A glutamine on a helix of a Vibrio glyoxalase sat at the heart of the site approached by the nanobody described here, with a tryptophan and a glutamate close by. All structures and binding outcomes were computed, and none was measured.

Target sequence: MISKDAVLRVTRRTDNLETIADMYKKALGFESLAEFKDEDGFDGVVLGHPHHNYHLEFTNRHGASEPKKEADEGFLVFFLPCSQEWEWACRSMIDAGFSYVTARNPVWRKLGKTFEDADGNRVVIQNRDWAM

Starting nanobody: QVQLVESGGGSVQAGGSLRLSCAASGVEDDDLNMGWFRQAPGKQREFVAAINEDTGNIYYADSVKGRFTITRDNAKNTMYLQMDSLKPEDTAVYYCNATEEEDDDDFEFYWGQGTQVTVSS

Residues are numbered sequentially along each chain, not by an antibody scheme. That glutamine, the target's Gln84, was met by the binder's Asn33, Gly35, Ala50 and Asn97, while the binder's Phe37, Phe109 and Trp111 lay against the target's Trp88. Each design was built on, and compared with, the best one so far, called the template.

## Design 1: N33F, G35S, D105E

Together, N33F, G35S and D105E were expected to weaken the complex. In CDR1, the binder's Asn33 and Gly35 had made backbone hydrogen bonds to the target's Gln84, whereas phenylalanine and serine only rested against it. Asn97 in CDR3 lost its bonds to that glutamine too. Glu105 traded the aspartate's salt bridge with the target's Lys113 for a backbone hydrogen bond. The disrupted bonding around Gln84 was a plausible cause, though no single change could be blamed.

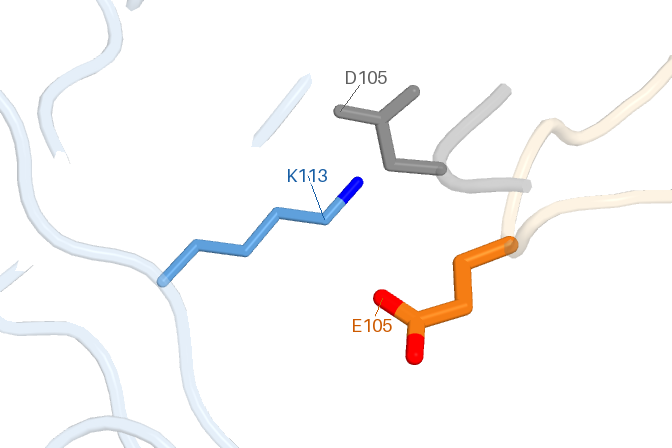
D105E beside the target's Lys113, with the old side chain gray, the new one orange and target residues blue. Dashes in these pictures mark polar contacts in a single prediction; the text counts only contacts that most of the models share.

## Design 2: G35N, N97Y, T99S

Next to the template, the G35N, N97Y, T99S design was predicted to bind far worse. No reliable placement emerged, so its contacts were unknown. The binder's Gly35 and Asn97 had both bonded to the target's Gln84, and Thr99 had touched its Glu87. Enlarging two neighbors of the glutamine may have left it no room.

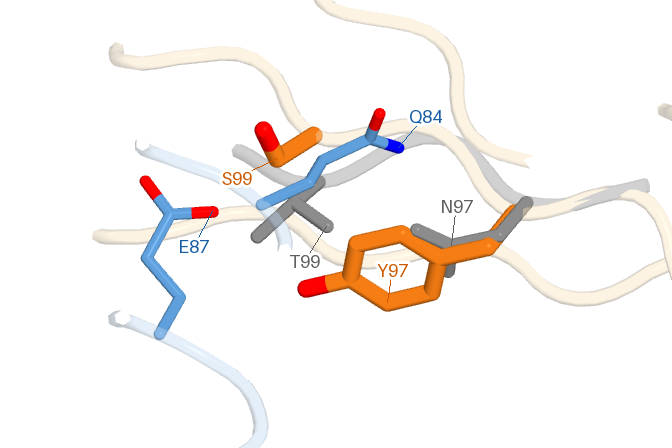
N97Y and T99S laid onto the earlier design's pose, with the target's Gln84 and Glu87.

## Design 3: G35P, Y59F, F109R

The design carrying G35P, Y59F and F109R associated far less readily in the model, and its position was uncertain. Proline lacks the backbone NH that glycine offers for hydrogen bonding. Arginine put a positive charge where the binder's Phe109 had contacted the target's Glu87, Trp88 and Arg91. Either could have outweighed the removal of a hydroxyl from Tyr59 in CDR2.

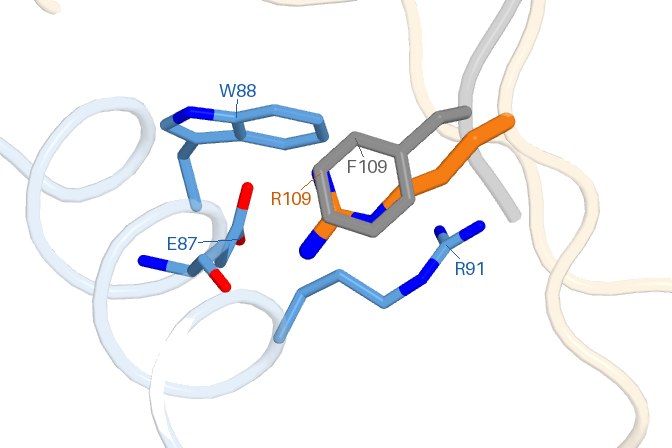
F109R laid onto the earlier design's pose, with the target's Glu87, Trp88 and Arg91.

## Design 4: G35T, Y59Q, F109I

The changes G35T, Y59Q and F109I hurt predicted binding severely, leaving no trustworthy complex. Threonine added a branched side chain beside the target's Gln84. The other changes removed aromatic rings, one from the target's Pro81 and Cys82 and one from its Trp88. Their separate costs could not be untangled.

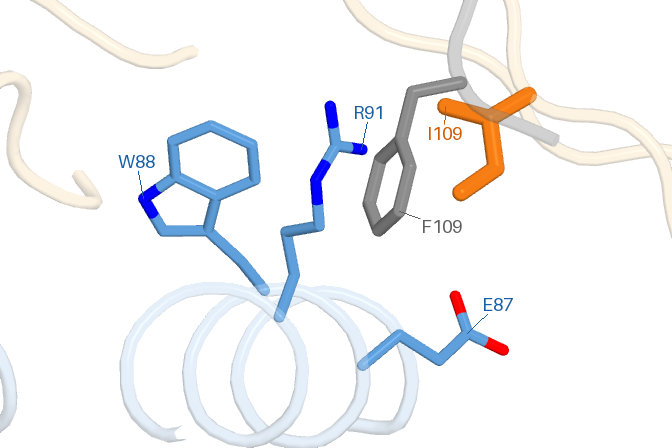
F109I laid onto the earlier design's pose, with the target's Glu87, Trp88 and Arg91.

## Design 5: N52D

What N52D did was boost predicted binding, and this design became the template. In CDR2, Asn52 had grazed the target's Pro81 and Ser83, and aspartate grazed only Ser83. The framework's Phe37 gained contact with the target's Gln84. A carboxylate is a good partner for a serine hydroxyl, but so faint a contact did not fully explain the gain.

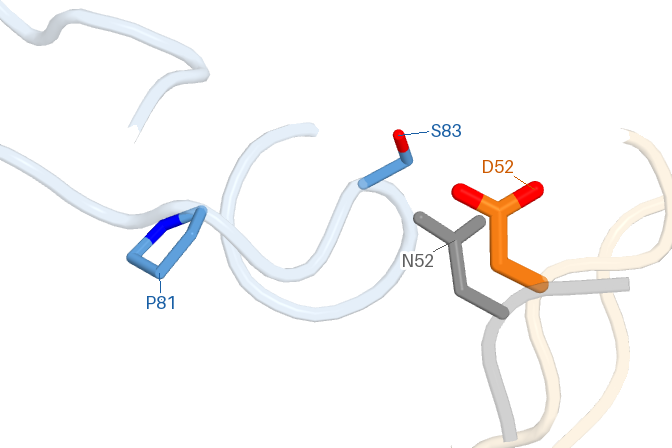
N52D with the target's Pro81 and Ser83.

## Design 6: G35I

G35I alone was expected to weaken the complex greatly, and the binder could no longer be placed with confidence. Here the effect belonged to position 35. Glycine, having no side chain, presumably let the target's Gln84 reach the binder's backbone, and a bulky isoleucine would obstruct that approach.

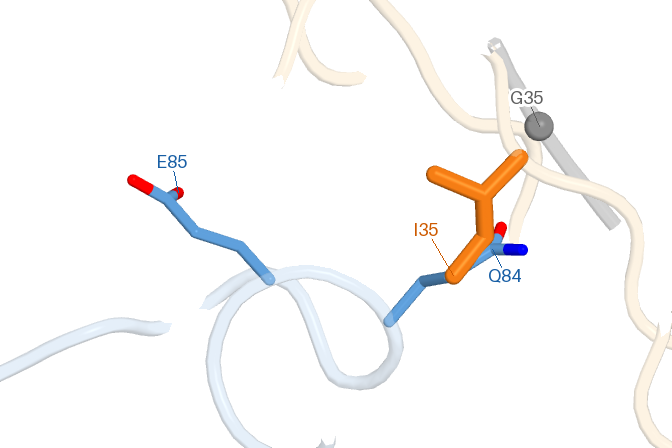
G35I laid onto the earlier design's pose, with the target's Gln84 and Glu85.

## Design 7: D105G

Compared with the template, D105G was predicted to bind about equally well, and it was not kept. The binder's Asp105 had touched the target's Lys113 and formed a salt bridge with it, while glycine made a backbone hydrogen bond instead. Exposed salt bridges often contribute little because water competes for both charges, which may be why this one was dispensable.

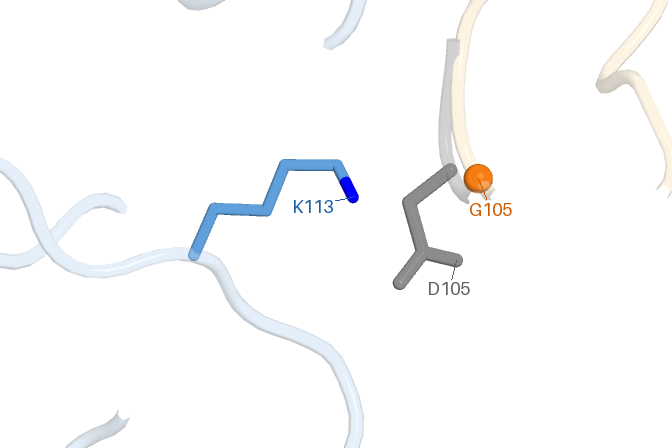
D105G with the target's Lys113.

## Design 8: M34Y, Y59M, F107H

With M34Y, Y59M and F107H, modelled association fell sharply and no dependable arrangement was found. The binder's Met34 had bonded to the target's Gln84 through its backbone. Its side chain usually points into a nanobody's core, where tyrosine might distort the fold. Methionine removed the ring at 59, and histidine put a smaller, more polar ring where Phe107 had met the target's Trp86, Glu87 and Lys113. Any of these could have contributed.

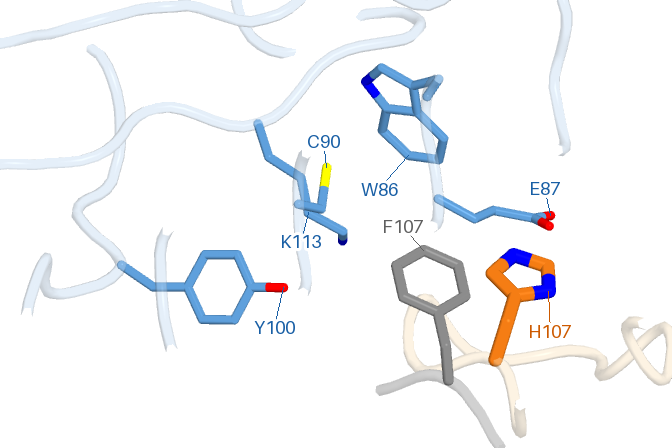
F107H laid onto the earlier design's pose, with the target's Trp86, Glu87, Cys90, Tyr100 and Lys113.

## Design 9: Y59R, T99D, F109Y

Combining Y59R, T99D and F109Y hurt predicted binding. Arg59 gained a salt bridge with the target's Glu85 but let go of Pro81. Asp99 bonded to the target's Ser83 instead of touching Glu87, and Tyr109 lay against Gln84 and Glu87, no longer reaching Trp88 or Arg91. The binder's Gly35 also lost its bond to Gln84, and Asn33 its bond to Glu87. The new polar contacts apparently did not repay the disturbance at the center.

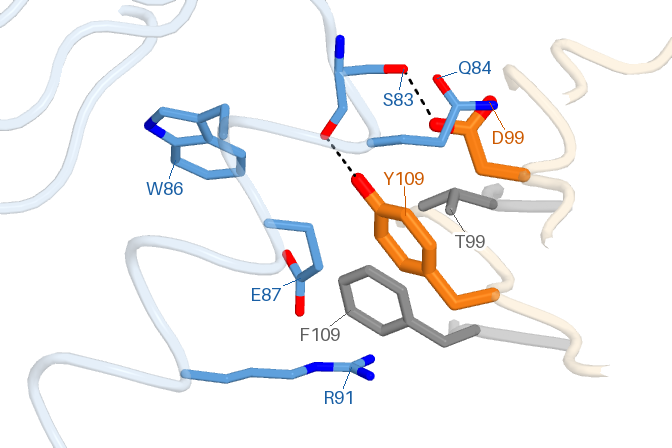
F109Y and T99D, with the old binder laid onto the new pose, near the target's Ser83, Gln84, Trp86, Glu87 and Arg91.

## Design 10: G35H

What G35H did was reduce predicted binding drastically, with no credible placement on the target. Histidine can form hydrogen bonds, yet it served no better than isoleucine in place of the glycine that bonded to the target's Gln84. This suggested that the position needed empty space more than any particular chemistry.

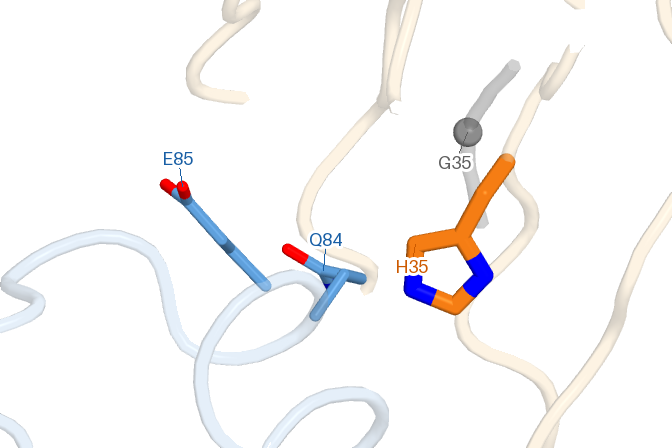
G35H with the target's Gln84 and Glu85.

## Design 11: D105E, F107L, F109W

The CDR3 changes D105E, F107L and F109W were expected to loosen the complex. Glu105 had no lasting contact with the target. Leu107 kept only the target's Glu87, giving up Trp86, Arg91 and Lys113. Trp109 held on to Glu87 and Trp88 but touched Gln84 in place of Arg91, and the binder's Gly35 and Asn97 lost their backbone bonds to Gln84. Leucine perhaps covered too little surface, while tryptophan may have crowded the glutamine.

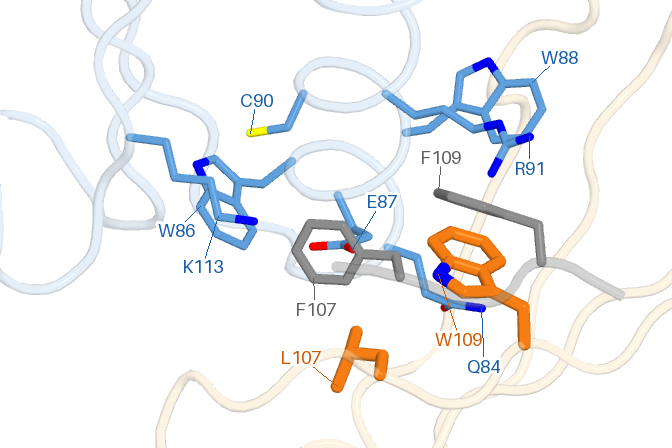
F109W and F107L with the target's Gln84, Trp86, Glu87, Trp88, Arg91 and Lys113.

## Design 12: A50Y, D105T, F109Y

Against the template, the A50Y, D105T, F109Y design was predicted to bind far worse, and its geometry was unresolved. The small Ala50 in CDR2 had touched the target's Gln84, so tyrosine may well have collided there. The lost acid at 105 was a weaker suspect, given design 7, but the hydroxyl added near the target's Trp88 by Tyr109 could have played a part.

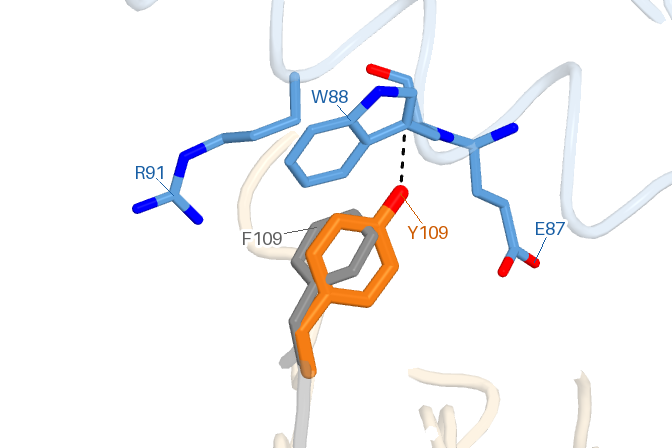
F109Y with the target's Glu87, Trp88 and Arg91.

## Design 13: T99S, D103E, D105G

The design with T99S, D103E and D105G associated more readily in the model and became the template. Thr99 had merely touched the target's Glu87, whereas serine hydrogen-bonded to both Gln84 and Glu87. Position 103 made no persistent contact before or after. Gly105 bonded to the target's Lys113 through its backbone, and the binder's Glu101 took over the salt bridge. Asn97 added contact with the target's Gln84, and Phe107 with Cys90.

Since D105G alone had been neutral, the less hindered hydroxyl of serine was an attractive explanation. It was never tested alone, however, and had also been present in design 2.

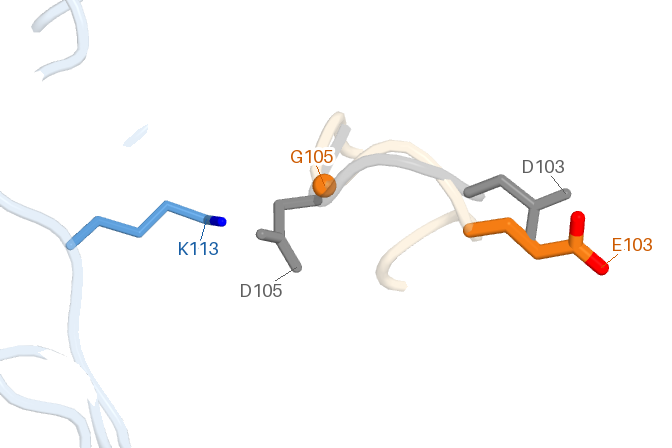
D105G and D103E with the target's Lys113.

## Design 14: Y59N

Y59N hurt predicted binding badly. Tyrosine had covered the target's Pro81 and Cys82, but asparagine reached only Cys82. The binder's Asp52 lost a hydrogen bond to the target's Ser83, and Ser99 lost its bond to Gln84, although Arg45 gained contact with Trp88. Rings stack well on proline, and this one may have steadied the whole interface.

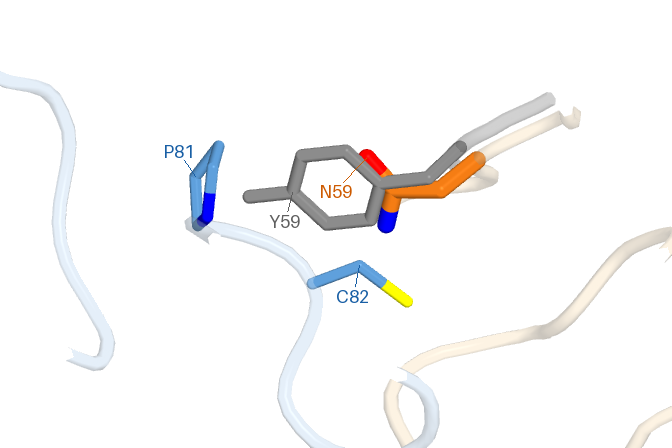
Y59N with the target's Pro81 and Cys82.

## Design 15: D29I, L32Y, E53K

What D29I, L32Y and E53K did together was raise predicted affinity, making this design the template. None of these CDR1 and CDR2 positions held a steady contact with the target, before or after. The binder's Glu101 gained a backbone hydrogen bond to the target's Glu87. Altered loop shape or reduced negative charge might have helped, but the contacts did not establish a cause.

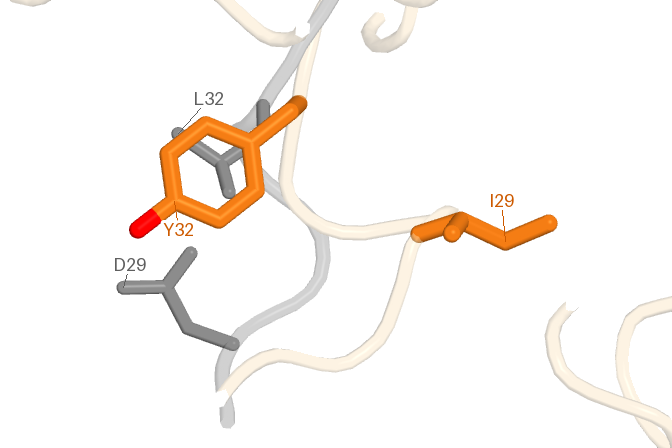
D29I and L32Y, with the old binder laid onto the new pose and no target residue close enough to draw.

## Design 16: N33H

N33H was expected to leave the complex about as strong, and it was not adopted. Like asparagine, histidine touched the target's Gln84 and bonded to it through the backbone. It exchanged a hydrogen bond to Glu87 for contact with Ser83, seemingly an even trade.

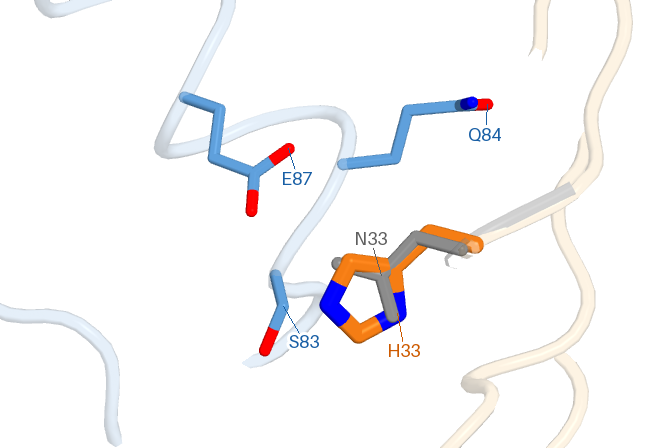
N33H with the target's Ser83, Gln84 and Glu87.

## Design 17: N33T, Y59R, F109T

Beside the template, the N33T, Y59R, F109T design was predicted to bind far worse, with no convincing fit. Threonine replaced the asparagine that had bonded to the target's Gln84 and Glu87, and the rings facing its Pro81 and Trp88 were both removed. Losing that aromatic surface was a likely factor, though the changes were not separated.

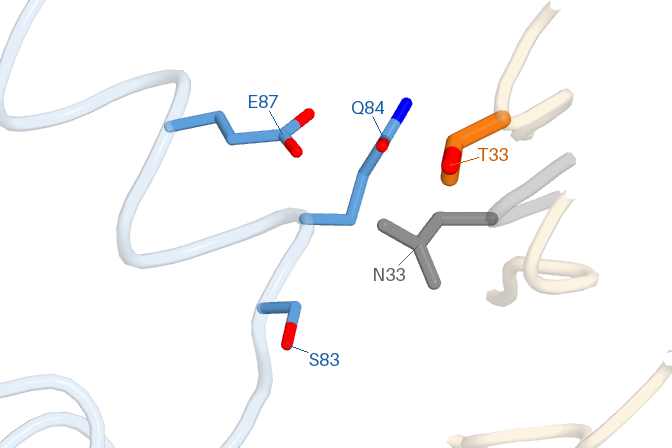
N33T with the target's Ser83, Gln84 and Glu87.

## Design 18: A50V

The A50V design associated far less readily in the model and could not be positioned reliably. Valine has just two more carbons than the alanine that touched the target's Gln84. So large a penalty suggested a tight space, in keeping with the tyrosine in design 12.

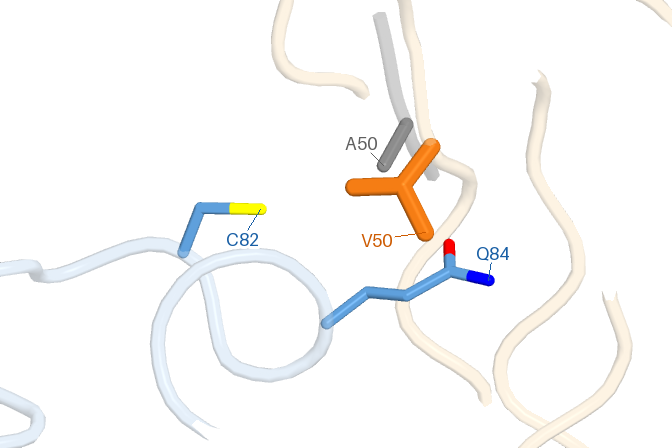
A50V with the target's Cys82 and Gln84.

## What the predictions favored

Design 15 was the best overall, carrying D29I, L32Y, N52D, E53K, T99S, D103E and D105G. It was predicted to bind far better than the starting nanobody, through a confidently modelled interface.

Final nanobody: QVQLVESGGGSVQAGGSLRLSCAASGVEIDDYNMGWFRQAPGKQREFVAAIDKDTGNIYYADSVKGRFTITRDNAKNTMYLQMDSLKPEDTAVYYCNASEEEEDGDFEFYWGQGTQVTVSS

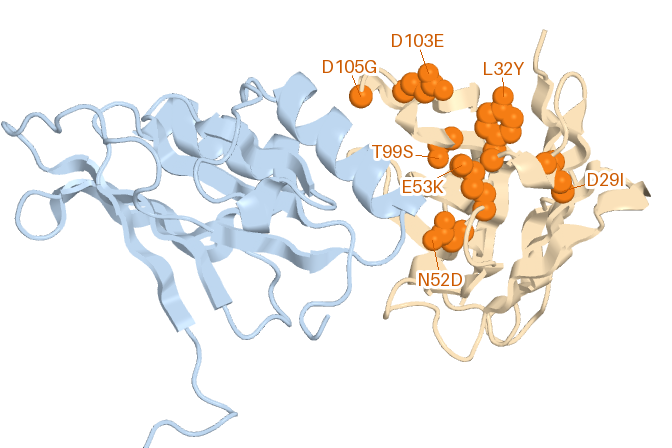
The final complex, with the target pale blue, the binder pale orange and side chains that differ from the start as orange spheres.

Above all, the predictions favored room and hydrogen bonds for the target's Gln84. That meant glycine at binder position 35, alanine at 50, and the polar partners Asn97 and Ser99, with asparagine or histidine at 33. Aspartate was preferred to asparagine at 52, beside the target's Ser83.

Around this center, they favored aromatic side chains on the binder: Tyr59 on the target's Pro81 and Cys82, Phe47 on Cys82 and Glu85, Phe107 on Trp86 and Cys90, and Phe37, Phe109 and Trp111 on Trp88. Of these, only Tyr59 was changed in isolation. An acid at 105 was optional, and the binder's Glu101 ultimately paired with the target's Lys113.

The changes to avoid were added bulk at 35 or 50 and loss of the ring at 59. Every design that replaced Phe107 or Phe109 also had weaker predicted binding, although always in company with other changes.